# Exploring a nanobody's interface with YjcQ

The target is the YjcQ protein: MEVRTMAKDDMFKIIYCILKELYECMKQGVNVNKEDISYERFGIPYSYWLDIIIQMQEKGFINGVRCRMTKGTGRIVNYDEIGITFDGVEYLEENSVMKKVRETLKDIKDIVPRL

The starting nanobody, numbered sequentially along its chain: QVQLVESGGGLVQAGGSLRLSCAASGRTSSLKAMGWFRQAQGKEREFVATILLSSGKTYYTNSVKGRFTISRDDATNTVYLQMNSLKPEDTAIYYCAADDKSNRGVMFRGGGWTYWGQGTQVTVSS

Co-folded model of the target and the binder:
């Protein structure tokens, strides 16, 4: 796959996977396993992952994330109570980009095993 | 400023049905969501079902999907939980909850919900 194309698609695929995992956990009544939504699981740099998380919360799709600016070393994230909002569920289910990502990921089951 | 009163709980045999009601009073026009949570003895409170009041969209925990139905009556500000095919594991105190912010439905243990009823006991015998 093309790196430049995957980088753009990878961001929205990561957003989809995080929202989907949080939503499935909400429906099951369990806390999310943080490893299932970690930067290591997605194979991306921590700083990129953190930017995605912060933007998702700023847009109101998730909450329960606390960040701190640490000078010279990046940000520290506490997200023990991370969860999806109703706005996040609507975005996941109804947004045209999320629907397109969902169709793409059906062909790559190892990324989204709970579809 | 919003008060929630549950009713309809009781004792029922496995395979039976119950209908829970939650009447909302007070400043109900600001509400964005209503829902049901439950707490079994010795367990944490868990999400059961939610209805978004603007769109009518519903959400369910997986263990009740297909057996429970959440609905509302706008004329009486009442939300219902129709519980069919009840199982002993459905035994719990059922709480009605309501919230006036759409970005709070994230806490499946209810931590983001503003208004709560006192709860109604549902007991399912084998």
């Amino acid at each position: 796959m093309e790196v430049r194309t995957m980088a753009k698609d990878d961001m929205f695929k990561i957003i989809y996977c995080i929202l989907k995992e949080l939503y499935e956990c909400m429906k099951q009544g369990v806390n999310v396993n943080k490893e299932d939504i970690s930067y290591e699981r997605f194979g991306i740099p921590y700083s990129y992952w953190l930017d995605i998380i912060i933007q998702m919360q700023e847009k109101g799709f998730i909450n329960g994330v606390r960040c701190r600016m640490t000078k010279g070393t990046g940000r520290i994230v506490n997200y023990d109570e991370i969860g999806i909002t109703f706005d996040g569920v609507e975005y996941l289910e109804e947004n045209s980009v999320m629907k397109k990502v969902r169709e793409t990921l059906k062909d790559i089951k190892d990324i989204v095993p709970r579809l | 400023q919003v008060q929630l009163v549950e009713s309809g709980g009781g004792l029922v045999q496995a395979g039976g049905s119950l209908r829970l009601s939650c009447a909302a009073s007070g400043r109900t026009s600001s509400l964005k969501a209503m829902g049901w949570f439950r707490q079994a003895q010795g367990k944490e409170r868990e999400f059961v079902a939610t209805i978004l009041l603007s769109s009518g969209k519903t959400y369910y925990t997986n263990s009740v999907k297909g057996r429970f139905t959440i609905s509302r009556d706008d004329a009486t500000n009442t939300v219902y939980l129709q519980m069919n095919s009840l199982k002993p594991e459905d035994t719990a105190i059922y709480y009605c909850a309501a919230d006036d912010k759409s970005n709070r439905g994230v806490m499946f243990r209810g931590g983001g919900w503003t208004y709560w009823g006192q709860g109604t006991q549902v007991t399912v015998s084998s």

All structures and binding outcomes here are computed predictions, not laboratory measurements.

## 1. Asn103Tyr, Gly105Phe and Phe108Gln

Problem: What happens when the binder's CDR3 gains aromatic rings at 103 and 105 and gives one up at 108?

Solution: Predicted affinity falls, so the starting design remains the parent. Its Phe108 rests against target Met26, Gly29, Val30 and Asn31, while Asn103 and Gly105 only graze the surface. The variant has no reliable pose. Polar glutamine may replace the ring's packing poorly, though any of the substitutions could be responsible.

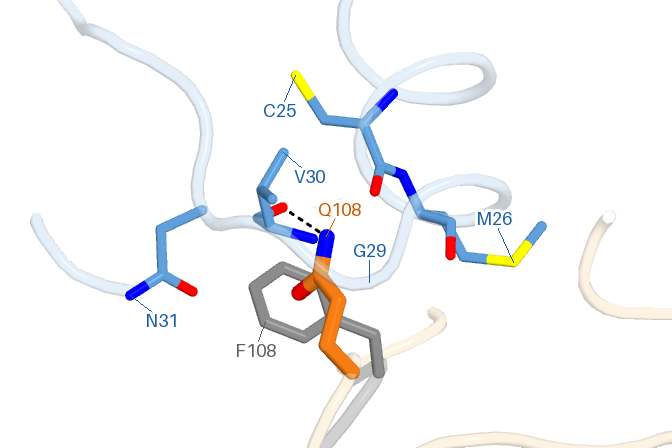
Phe108Gln beside target Met26, Val30 and Asn31, with the old side chain gray, the new one orange and target residues blue. These views use one predicted model apiece and draw its polar contacts as dashes; a bond that most other predictions lack is treated as absent in the text.

## 2. Thr50Ser, Leu52Arg and Arg109Leu

Problem: How does the binder respond when CDR2 takes a serine and an arginine, and CDR3 a leucine?

Solution: Computed binding goes down. In the parent, Thr50 and Leu52 both lean on target Phe86, and Arg109 brushes target Val30 and Asn31. The variant's placement is uncertain, but a shorter side chain and a charged one plausibly make poorer neighbors for that nonpolar ring.

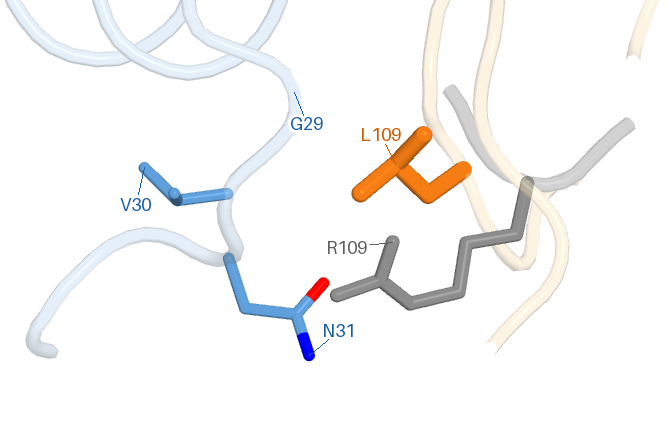
Arg109Leu near target Gly29, Val30 and Asn31.

## 3. Lys57Arg and Tyr59Ile

Problem: What comes of exchanging one positive residue for another in CDR2 and replacing a nearby ring with a branched chain?

Solution: Predicted affinity rises, and this variant becomes the parent. Arg57 keeps lysine's salt bridge to target Glu94 and also lies against target Glu93 and Glu94. Ile59 retains tyrosine's contacts with target Tyr23 and Val89 and adds Lys27. Arginine's broad charged tip may suit the acidic patch, although neither substitution is tested alone.

The pose also moves. Binder Leu52 and Ser55 reach target Glu90, and binder Ser102 pairs its backbone with that of target Asp87. Binder Phe47, Thr50 and Asn62 lose their packing against target Met26, Phe86 and Lys27, respectively.

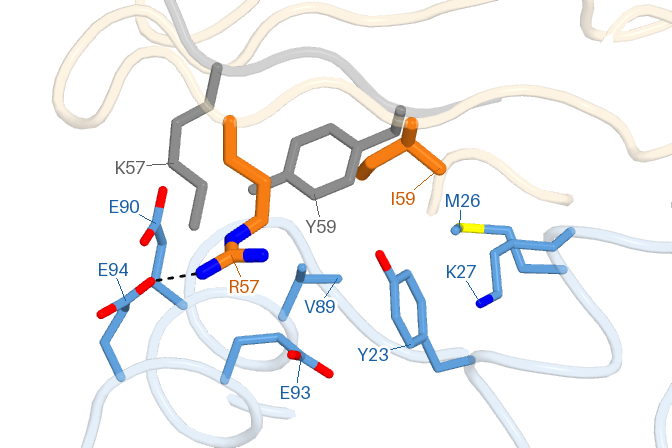
Tyr59Ile and Lys57Arg with target Tyr23, Lys27, Val89, Glu93 and Glu94.

## 4. Ile59Tyr, Asn103Ser and Met107Phe

Problem: What if tyrosine returns to 59 while CDR3 takes a serine and a phenylalanine?

Solution: The combination lowers predicted affinity. The parent's Ile59 sits against target Tyr23, Lys27 and Val89, its Asn103 makes a backbone hydrogen bond to target Asn63, and its Met107 meets target Met26. Rigid rings may fit these sites less easily than aliphatic chains, but there is no dependable pose to check.

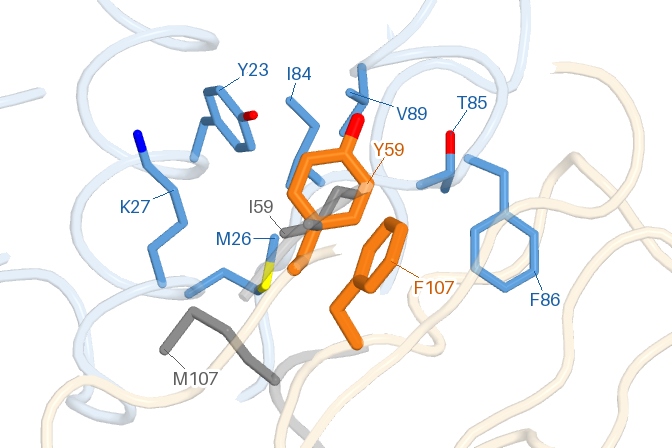
Met107Phe and Ile59Tyr among target Tyr23, Met26, Lys27, Phe86 and Val89.

## 5. Arg57Tyr and Ile59Gly

Problem: How does CDR2 fare with a ring at 57 and no side chain at 59?

Solution: Computed binding goes down sharply, and the complex cannot be modelled with confidence. Tyrosine cannot reproduce Arg57's salt bridge to target Glu94, and glycine has nothing to fill Ile59's place against target Tyr23, Lys27 and Val89. Either loss could contribute.

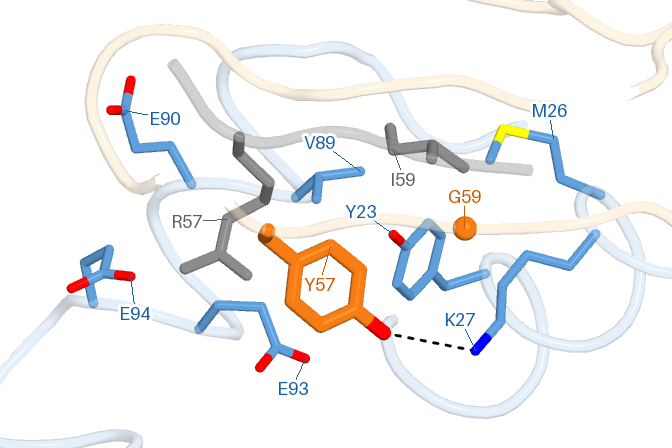
Arg57Tyr and Ile59Gly with target Tyr23, Lys27, Val89, Glu93 and Glu94.

## 6. Leu52Phe, Ser55Leu and Ser102Phe

Problem: What does extra hydrophobic bulk do in CDR2 and CDR3?

Solution: Predicted affinity falls steeply, with no clear pose. The parent's Leu52 contacts target Phe86 and Glu90, while its Ser55 and Ser102 hydrogen-bond to target Glu90 and Asp87, respectively. Greasy replacements for the serines could crowd those acids while offering them no hydroxyl.

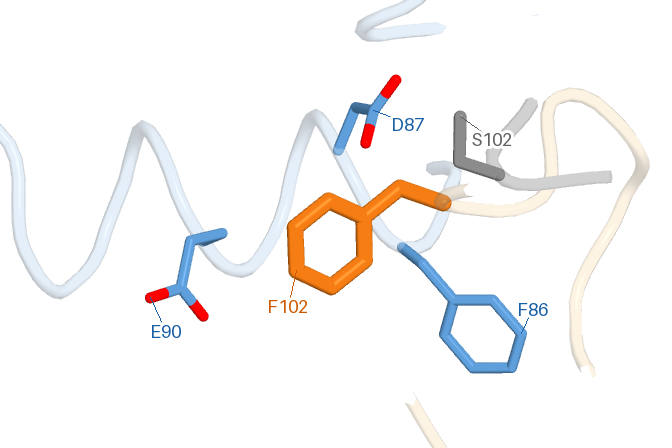
Ser102Phe beside target Phe86, Asp87 and Glu90.

## 7. Thr50Leu

Problem: What does a leucine do at position 50 of CDR2?

Solution: Computed binding goes up, and Leu50 is carried forward. Thr50 has no consistent target contact in the parent, whereas leucine just reaches target Phe86. Meanwhile, binder Ser102 loses its backbone hydrogen bond to that residue. More nonpolar surroundings may suit the ring, but so light a contact does not fully explain the gain.

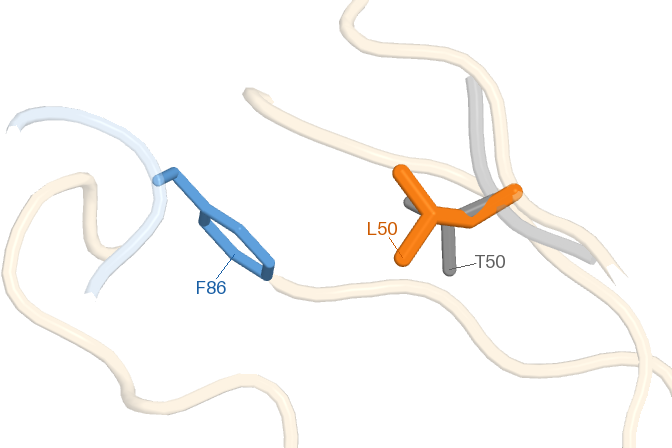
Thr50Leu next to target Phe86.

## 8. Leu52Phe, Asp99Lys and Gly105Glu

Problem: How does a ring in CDR2 combine with rearranged charges in CDR3?

Solution: There is a large fall in predicted affinity. The parent's Leu52 and Asp99 both touch target Phe86, and its Gly105 skims target Asn63, Ile84 and Thr85. Each replacement is larger, so crowding is possible, but the variant yields no trustworthy structure.

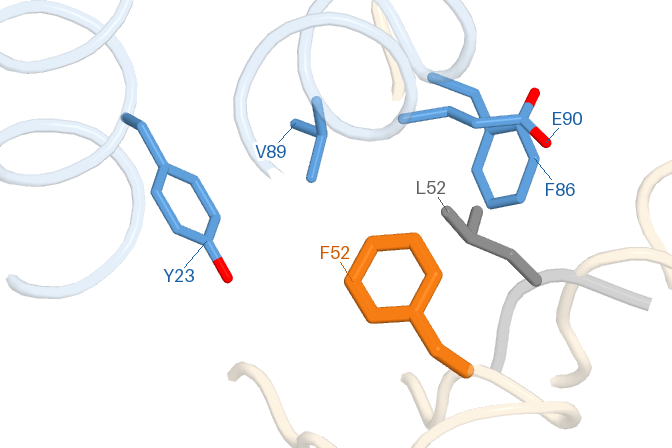
Leu52Phe among target Tyr23, Phe86, Val89 and Glu90.

## 9. Ser54Val, Ser102Gln and Arg104Ile

Problem: What follows from placing valine in CDR2, and glutamine and isoleucine in CDR3?

Solution: Computed binding goes far down, leaving the pose unresolved. In the parent, Ser54 hardly reaches target Glu90, but Ser102 hydrogen-bonds to target Asp87, and Arg104 lies against target Phe86 and bonds to its backbone. The new side chains may disturb this stretch of CDR3.

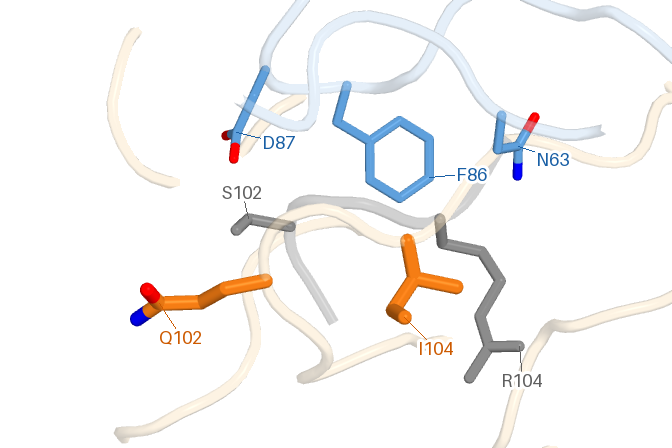
Arg104Ile and Ser102Gln near target Asn63, Phe86 and Asp87.

## 10. Ser102Asp, Arg104Ile and Gly105Asn

Problem: How does isoleucine at 104 behave with aspartate and asparagine as its CDR3 neighbors?

Solution: Predicted affinity again falls heavily, and no convincing pose emerges. Aspartate puts a negative charge where Ser102 bonds to target Asp87, which may cause repulsion. Losing Arg104's packing against target Phe86, or Gly105's flexibility beside target Ile84, could matter too.

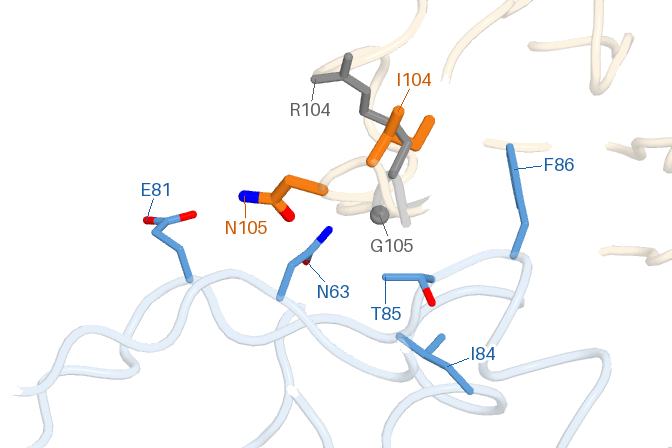
Arg104Ile and Gly105Asn with target Asn63, Ile84, Thr85 and Phe86.

## 11. Leu50Thr, Ile59Tyr and Gly105Ser

Problem: What if CDR2 positions 50 and 59 revert to their starting residues while CDR3 gains a serine?

Solution: Computed binding goes down a long way, with no settled pose. The variant undoes the favorable leucine near target Phe86 and replaces Ile59, which nestles against target Tyr23, Met26, Lys27 and Val89. Binder Gly105 has little contact to lose, so any effect there may involve loop shape.

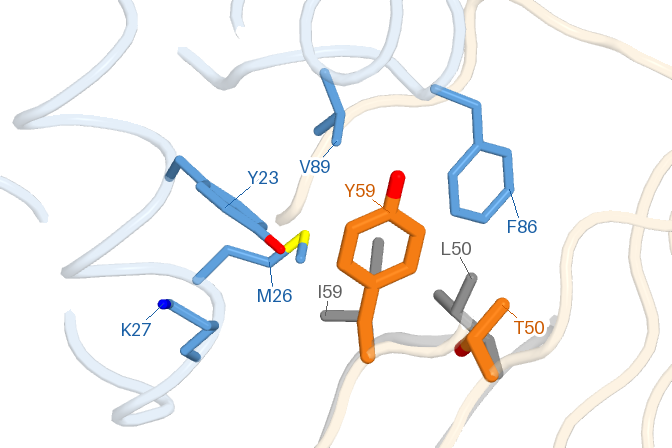
Ile59Tyr and Leu50Thr with target Tyr23, Met26, Lys27, Phe86 and Val89.

## 12. Asp99Lys

Problem: What does this CDR3 charge reversal do alone?

Solution: It sends predicted affinity sharply down. The parent's Asp99 rests on target Phe86 without a salt bridge to the target, and the variant cannot be placed reliably. The contacts do not explain a loss this large.

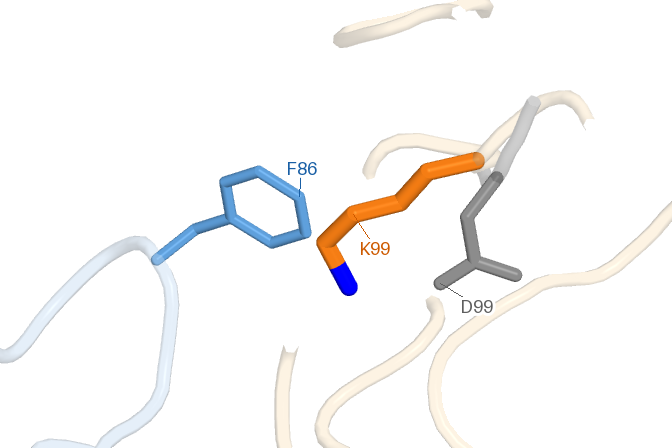
Asp99Lys beside target Phe86.

## 13. Asp99Lys and Phe108Met

Problem: What happens when the same reversal is paired with methionine further along CDR3?

Solution: Computed binding drops far below the parent's. Binder Phe108 covers the target loop at Gly29, Val30 and Asn31, but the variant's pose is too uncertain to assign methionine any contacts. Since Asp99Lys alone causes a large fall, methionine need not be at fault.

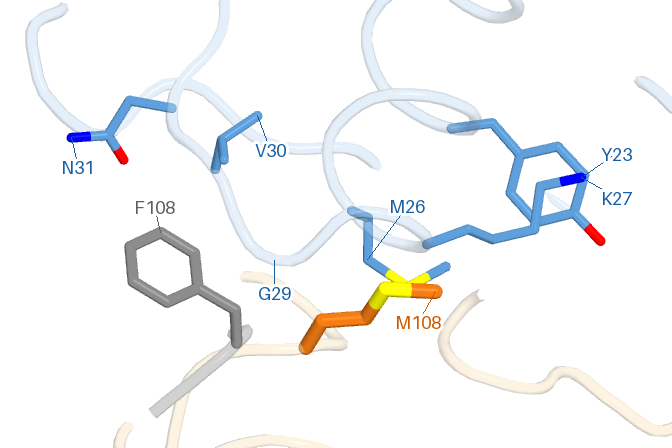
Phe108Met, with the variant laid onto the parent's pose, near target Met26, Gly29, Val30 and Asn31.

## 14. Ile59Asp, Asp99Lys and Phe108Met

Problem: How does that CDR3 pair fare alongside an aspartate in CDR2?

Solution: Predicted affinity rises greatly, and all three substitutions enter the parent. Where Ile59 offers only nonpolar packing, Asp59 hydrogen-bonds to target Tyr23 and forms a salt bridge with target Lys27. These bonds appear to outweigh its closeness to the like-charged target Glu93.

Binder Lys99 touches target Phe86 as aspartate did, and Met108 settles against target Cys25, Met26 and Gly29. As the pose shifts, binder Phe47 gains target Lys27, binder Ser55 bonds to target Glu94, and binder Arg57 forms a salt bridge with target Glu93. Target Glu90 loses its interactions with binder Leu52, Ser55 and Arg57.

Only Ile59Asp separates this variant from the previous one, so it accounts for the turnaround in this background. Whether it would help without its companions is untested.

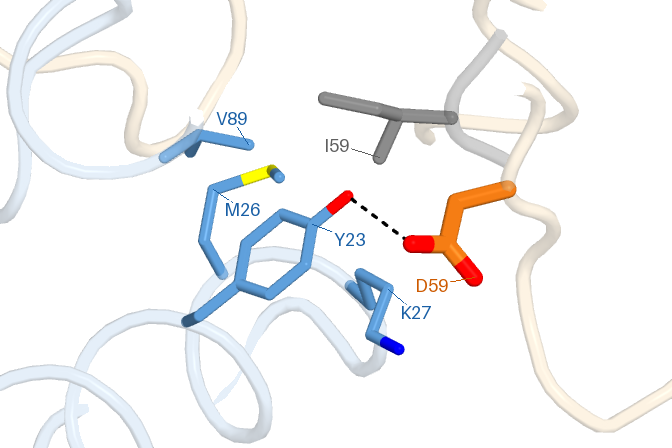
Ile59Asp among target Tyr23, Met26, Lys27 and Val89.

## 15. Leu52Trp and Met107Tyr

Problem: What do aromatic side chains do at 52 in CDR2 and 107 in CDR3?

Solution: Computed binding goes down steeply, and the parent stays. Its Leu52 touches target Phe86, while its Met107 fits among target Met26, Ile84, Thr85, Phe86 and Val89, bonding backbone to backbone with Ile84. The variant has no credible pose, perhaps because bulky rings overfill these spaces.

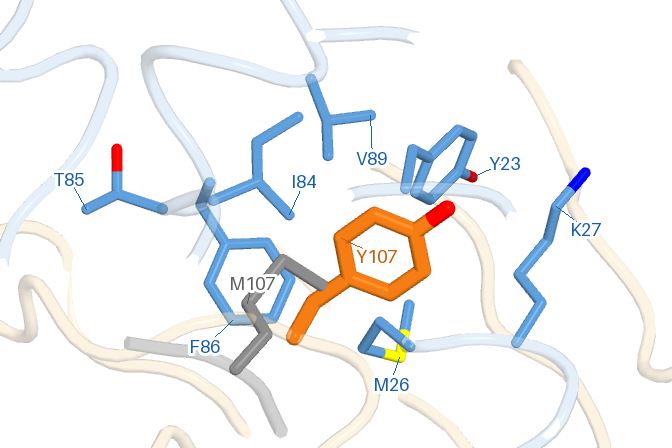
Met107Tyr, with the variant laid onto the parent's pose, among target Met26, Ile84, Phe86 and Val89.

## What YjcQ wants from a binder

Variant 14 is the best overall, with a confidently modelled interface and predicted affinity far above the start. It carries Thr50Leu, Lys57Arg, Tyr59Asp, Asp99Lys and Phe108Met.

Its sequence: QVQLVESGGGLVQAGGSLRLSCAASGRTSSLKAMGWFRQAQGKEREFVALILLSSGRTDYTNSVKGRFTISRDDATNTVYLQMNSLKPEDTAIYYCAAKDKSNRGVMMRGGGWTYWGQGTQVTVSS

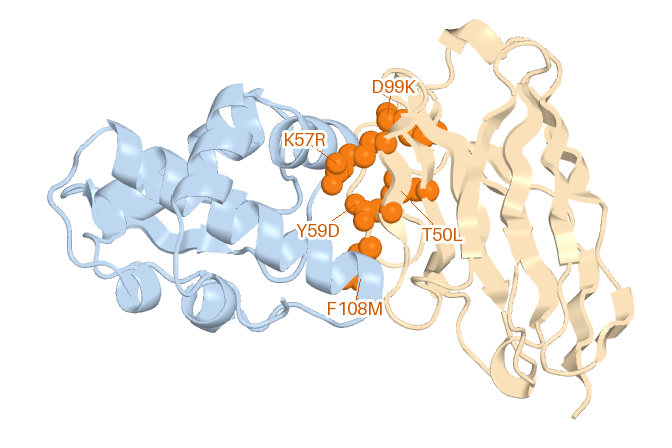
The final complex, with the target pale blue, the binder pale orange and side chains that differ from the start as orange spheres.

The predictions favor a largely nonpolar cradle for target Phe86, formed by binder Ala33, Leu52, Lys99, Met107 and Trp113, with Leu50 nearby. Flexible methionines at binder 107 and 108 cover target Met26.

Around this core, they favor complementary polar groups: aspartate at 59 for target Tyr23 and Lys27, arginine at 57 for target Glu93, serine at 55 for target Glu94, and arginine at 104 for target Asp87.

They disfavor variants with rings at binder 52 or 107, or with replacements for binder Ser102, Arg104 or Gly105, although that evidence comes entirely from combined substitutions. Lysine at 99 is best avoided on its own, since it appears in a favored design only alongside Asp59 and Met108.